Student: How can a binder cover a greasy patch while accommodating the charges around it? That is the problem at this site on a Fusarium PARP catalytic domain-containing protein.

The target sequence is: MEFQSQKDADIHREVYRHMKPSMIDGIELVTKNHIYRDRIEKLFVDGWRDTTKTSSIKCIYLHTQRAKELVDYLRRGEASVLFHGTQRACHVGDRDHPLRVCNNVECRLCGILRDGFKLDRAGSKGMFGPGIYTTDVSSKADKFVMNHHMRSKMHVMLLCAVLPGRSEKLYRADRERRGPSTGYQSVEGAVFAEGGALKYPEIVLYSENRVVPFGMIVYTRKGWKPL

The starting minibinder, 89 residues long, is: LSKKEDESDKRSLKKALKALENEMLANGVSSKEAKKIIKAYKKGLEKLNEYIANAKSSAERRKRRQKNFVLAMKLAVRVQDAIEEVAAQ

Tutor: The binder's third helix lays F69 and M73 against a largely hydrophobic surface that includes target Y36 and F214, while its first helix reaches target I35, D38 and K42. All the structures and binding outcomes here come from computation, not measurement.

Student: What happens with binder changes K74Y and L75R?

Tutor: Predicted binding is greatly reduced, so the start remains the current lead. Originally, these third-helix residues only graze target L74 and I35, respectively. The variant cannot be placed reliably on the target, so its contacts offer no explanation.

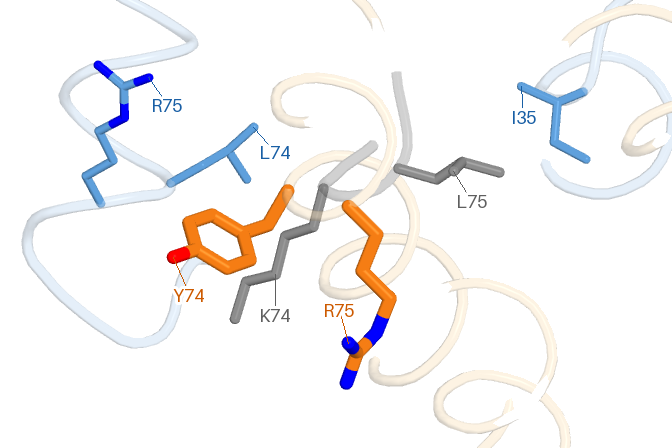
K74Y and L75R are laid onto the starting pose near target I35, L74 and R75, with old side chains gray, new ones orange and target residues blue. Dashes in these pictures mark polar contacts in a single prediction; the description keeps to bonds found in a majority of the models.

Student: What about Q66R with A72L, in the same helix?

Tutor: Predicted binding is improved, and this becomes the current lead. Like the glutamine, R66 touches target L43, but it also reaches L82 and forms a salt bridge with D136. Binder L72 rests against target Y36, whereas alanine touched R39, and binder Y41 loses its hydrogen bond to that arginine. The new charge pair, the larger hydrophobic side chain or both could account for the gain.

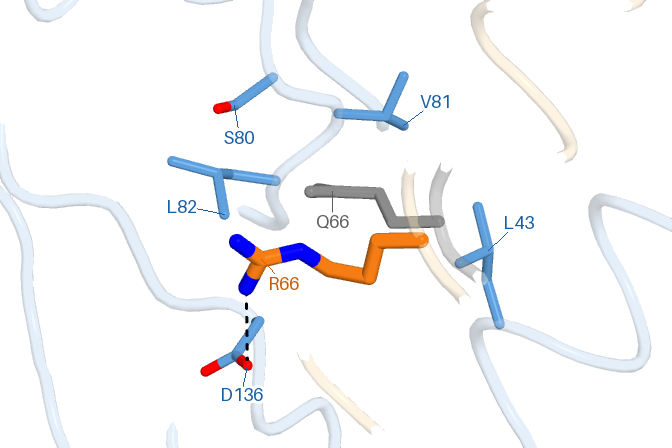
Q66R is shown with target L43, L82 and D136.

Student: And L72Y with D81Q?

Tutor: That pair is expected to hurt badly. Binder Y72 keeps leucine's contact with target Y36, adds R39 and hydrogen-bonds to the backbone of I35. Farther along the third helix, neutral Q81 gives up the salt bridge to target R75, and binder A16 also leaves target I35. These losses may outweigh the added contacts, or tyrosine may fit poorly.

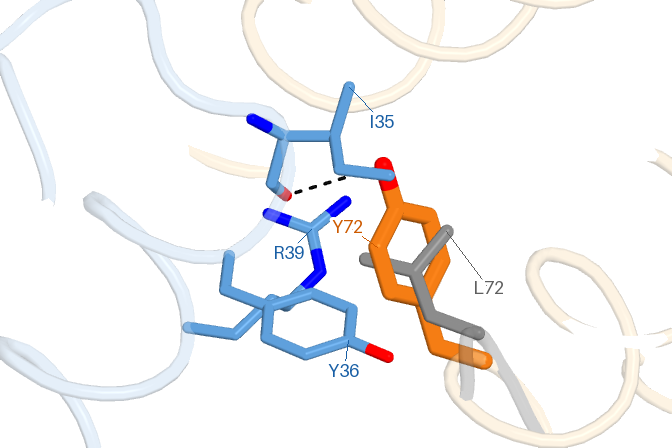
L72Y is shown beside target I35, Y36 and R39.

Student: How does K15D with R66E fare?

Tutor: Predicted binding falls sharply. Binder position 15, in the first helix, has no stable target contact either way. E66 still touches target L43, but replaces the salt bridge to D136 with two neighboring negative charges. Repulsion is a likely cause, though the changes are not separated.

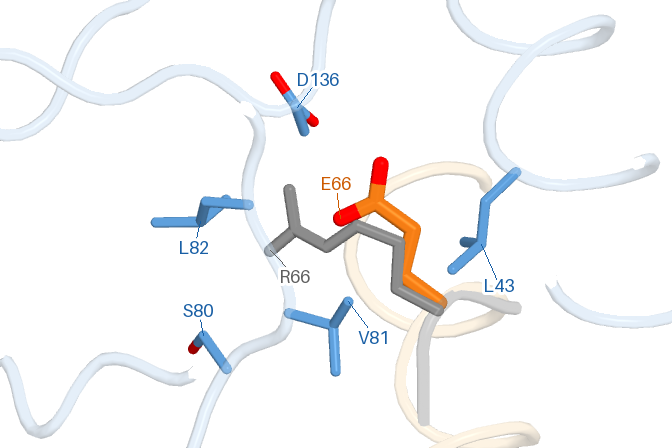
R66E appears with target L43, L82 and D136.

Student: What do F69I and D81A do?

Tutor: They reduce predicted binding. Binder F69 nestles among target Y36, R39, I40, L43, V81 and F214, and the smaller isoleucine misses I40 and F214. Alanine removes the salt bridge to target R75, and binder N68 loses its hydrogen bond to target R39. Any of these losses could contribute.

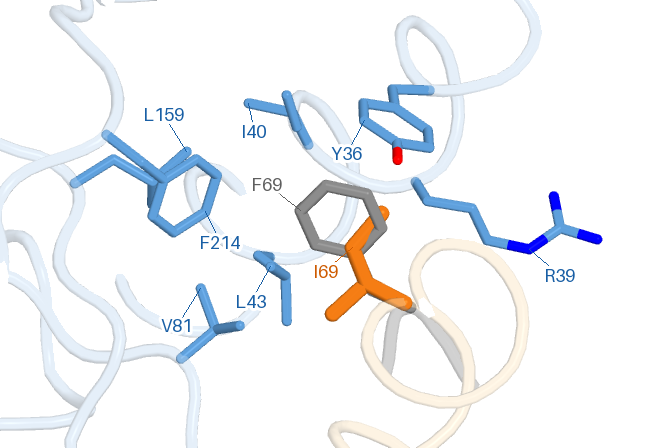
F69I is shown among target Y36, I40, L43 and F214.

Student: Suppose F69L comes with M73F?

Tutor: Predicted binding is much reduced. Binder L69 loses the ring's contacts with target Y36 and F214. One turn along, F73 keeps methionine's contacts with target Y36, L74 and F214 and adds L70. Binder N68 again loses its hydrogen bond. A ring at 73 apparently cannot replace one at 69, and may carry its own cost.

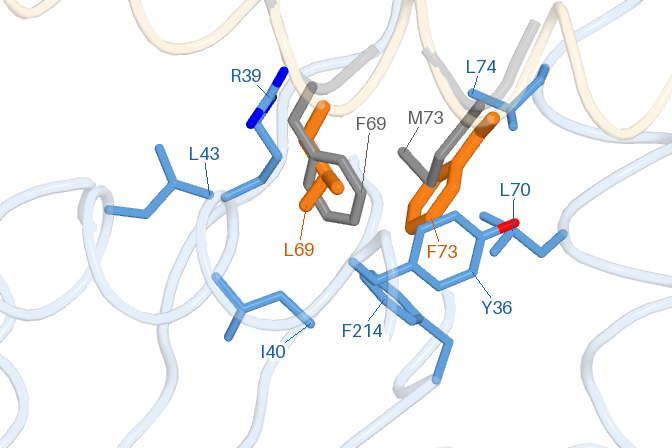
F69L and M73F are shown with target Y36, L70, L74 and F214.

Student: What about S12R and R66N?

Tutor: Predicted binding is essentially unchanged, so the current lead stays. In the first helix, R12 replaces serine's hydrogen bond to target D38 with a salt bridge. Binder N66 loses the bridge to target D136 but hydrogen-bonds to the backbone of V81. Gains and losses may cancel.

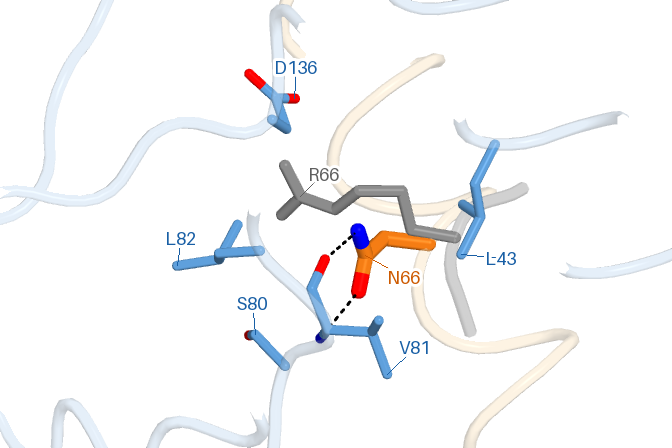
R66N appears near target V81, L82 and D136.

Student: And F69L paired with D81E?

Tutor: This variant is expected to hurt. Glutamate preserves the salt bridge to target R75, while leucine loses target F214, and binder N68 no longer bonds to target R39. With the charge pair intact, suspicion falls mainly on the missing aromatic ring.

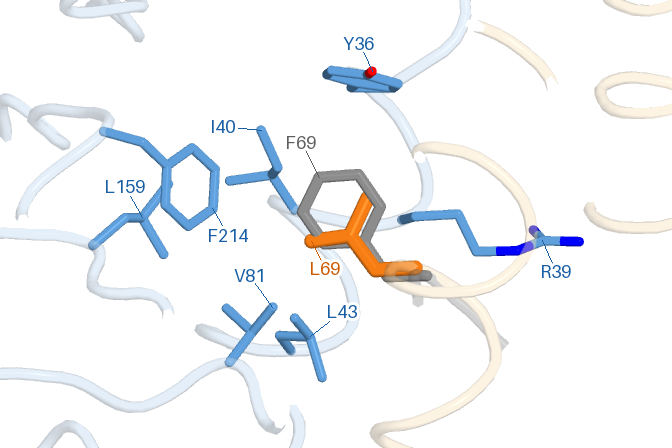
F69L is shown among target Y36, R39, V81 and F214.

Student: What comes of Y41R with F69W?

Tutor: Predicted binding improves, making this the current lead. Tryptophan keeps all of phenylalanine's partners and also reaches target L159. In the second helix, Y41 only brushed target R39, and R41 has no lasting contact. Elsewhere, binder S8 and D9 engage target K42, and binder S58 bonds to target R49. Fuller packing may help, but neither change is isolated.

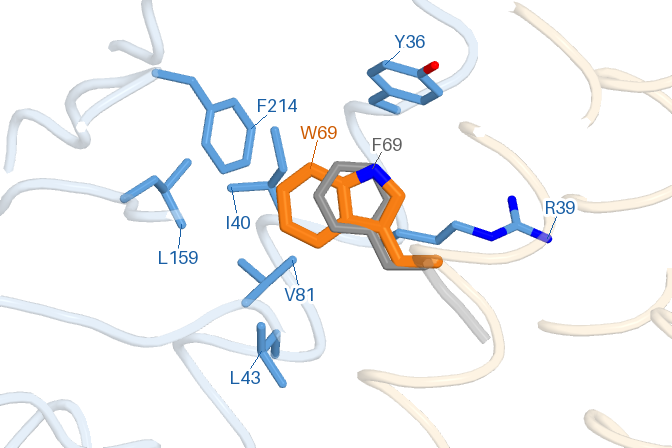
F69W is shown with target Y36, L43, L159 and F214.

Student: How about R66W and E84R?

Tutor: Expect a large reduction in predicted binding. Binder W66 lies against target A79, S80 and V81, bonding to the A79 backbone, but loses arginine's salt bridge to D136 and hydrogen bond to S80. Binder S8 and S58 lose their hydrogen bonds too. Position 84, late in the third helix, holds no contact either way, suggesting that bulk at 66 poorly replaces the polar links.

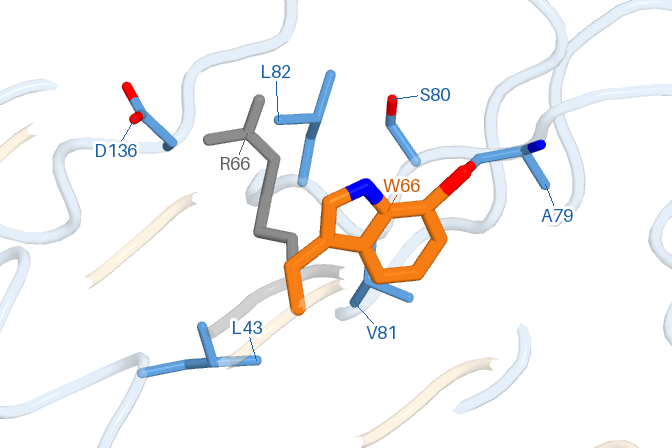
R66W appears beside target A79, S80, V81 and D136.

Student: What if D6Q accompanies W69F?

Tutor: Together they are expected to help, and this variant becomes the current lead. The restored phenylalanine gives up target L159, binder R66 leaves target L43, and first-helix position 6 has no stable contact before or after. The contacts do not explain this gain or establish which ring is preferable.

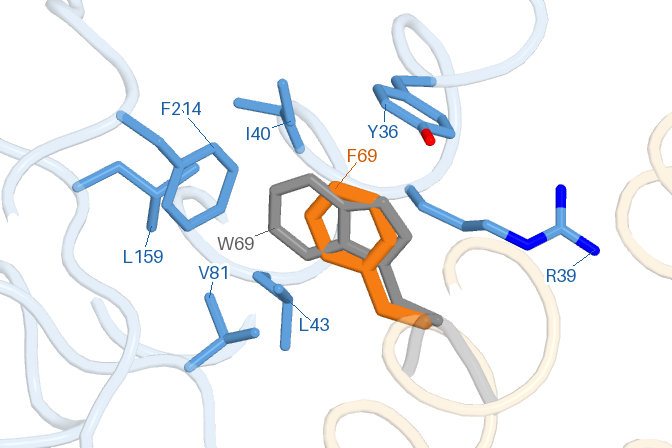
W69F is shown among target Y36, L43, L159 and F214.

Student: What do L1M and S8E do?

Tutor: They leave predicted binding about the same and are not kept. The binder's first residue makes no persistent contact in either form. In the first helix, S8 hydrogen-bonds to target K42, whereas E8 scarcely meets it. Opposite charges nearby do not guarantee a salt bridge.

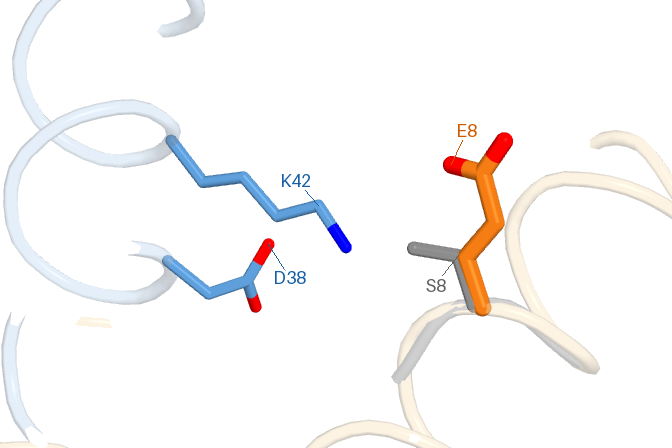
S8E is shown near target D38 and K42.

Student: And S58Q with R66K?

Tutor: Predicted binding is effectively unchanged, and the current lead stands. In the third helix, Q58 retains serine's hydrogen bond to target R49 and adds packing there. Binder K66 loses target S80 and L82 but preserves the D136 salt bridge, suggesting that either positive side chain can serve.

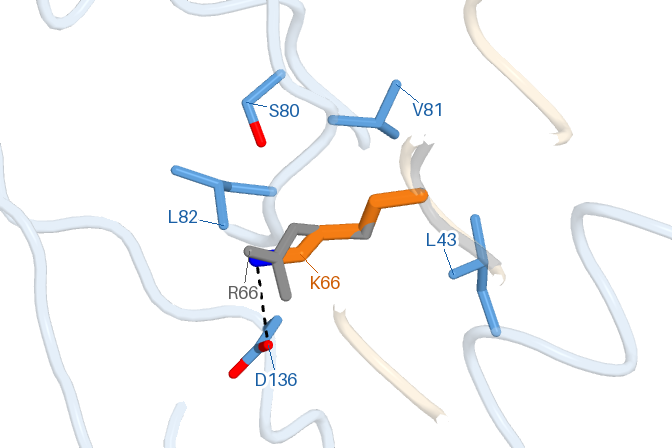
R66K appears with target S80, L82 and D136.

Student: How does S12K with A76Q compare?

Tutor: Predicted binding holds roughly level, so neither is carried forward. Binder K12 trades hydrogen bonds to target D38 and R39 for a D38 salt bridge, but sits near positive K42, which loses its bond to binder S8. In the third helix, Q76 hydrogen-bonds to target Y36, which alanine hardly reached. These effects may offset each other.

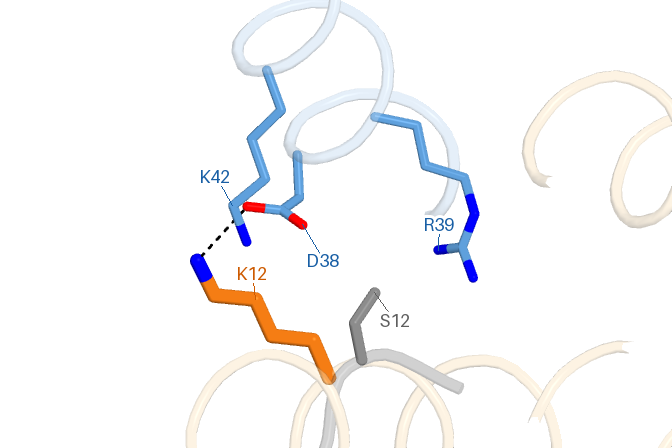
S12K is shown beside target D38, R39 and K42.

Student: What about E23L and M73L?

Tutor: Predicted binding is about unchanged, leaving the current lead in place. First-helix position 23 has no regular target partner either way. Binder L73 keeps target Y36 and L74 but loses F214, so methionine's longer reach seems dispensable here.

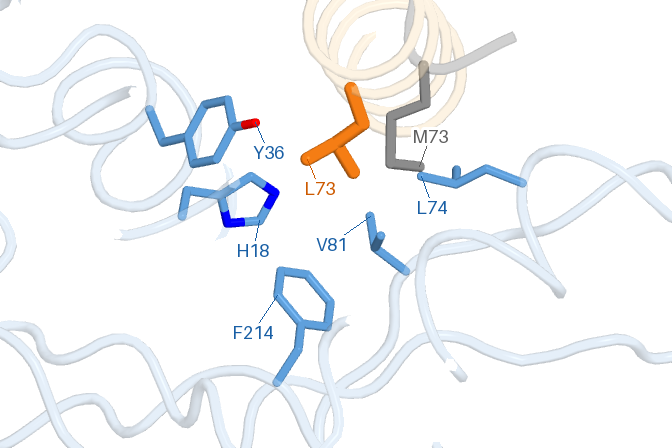
M73L is shown with target Y36, L74 and F214.

Student: Which design comes out best overall?

Tutor: The one carrying D6Q, Y41R, Q66R and A72L, whose predicted binding is greatly improved over the start.

Its sequence is: LSKKEQESDKRSLKKALKALENEMLANGVSSKEAKKIIKARKKGLEKLNEYIANAKSSAERRKRRRKNFVLLMKLAVRVQDAIEEVAAQ

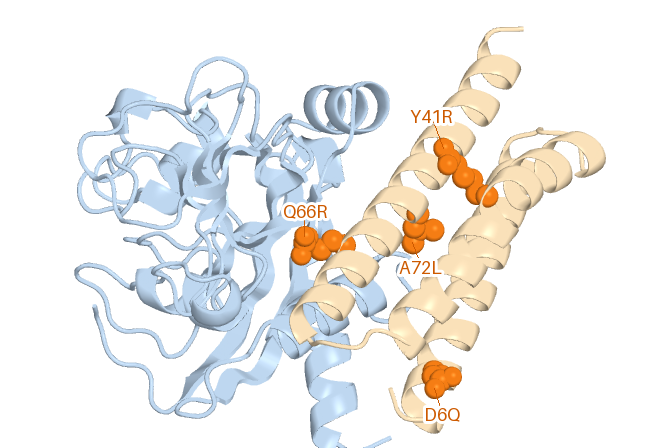
The final complex shows the target in pale blue and the binder in pale orange, with side chains that differ from the start as orange spheres.

Student: So what does this target want from a binder?

Tutor: The predictions favor an aromatic ring, phenylalanine or tryptophan, at binder position 69, flanked by leucine at 72 and methionine or leucine at 73. Around that core, they favor arginine or lysine at 66 facing target D136, although asparagine is tolerated alongside S12R. The best design also pairs binder D81 with target R75 and offers polar first-helix residues to target D38 and K42.

The predictions argue against leucine or isoleucine at 69 and glutamate or tryptophan at 66. More tentatively, they disfavor rings at 72 or 73, removing the acid at 81, and K74Y with L75R. Every variant pairs two changes, so these individual preferences remain inferences.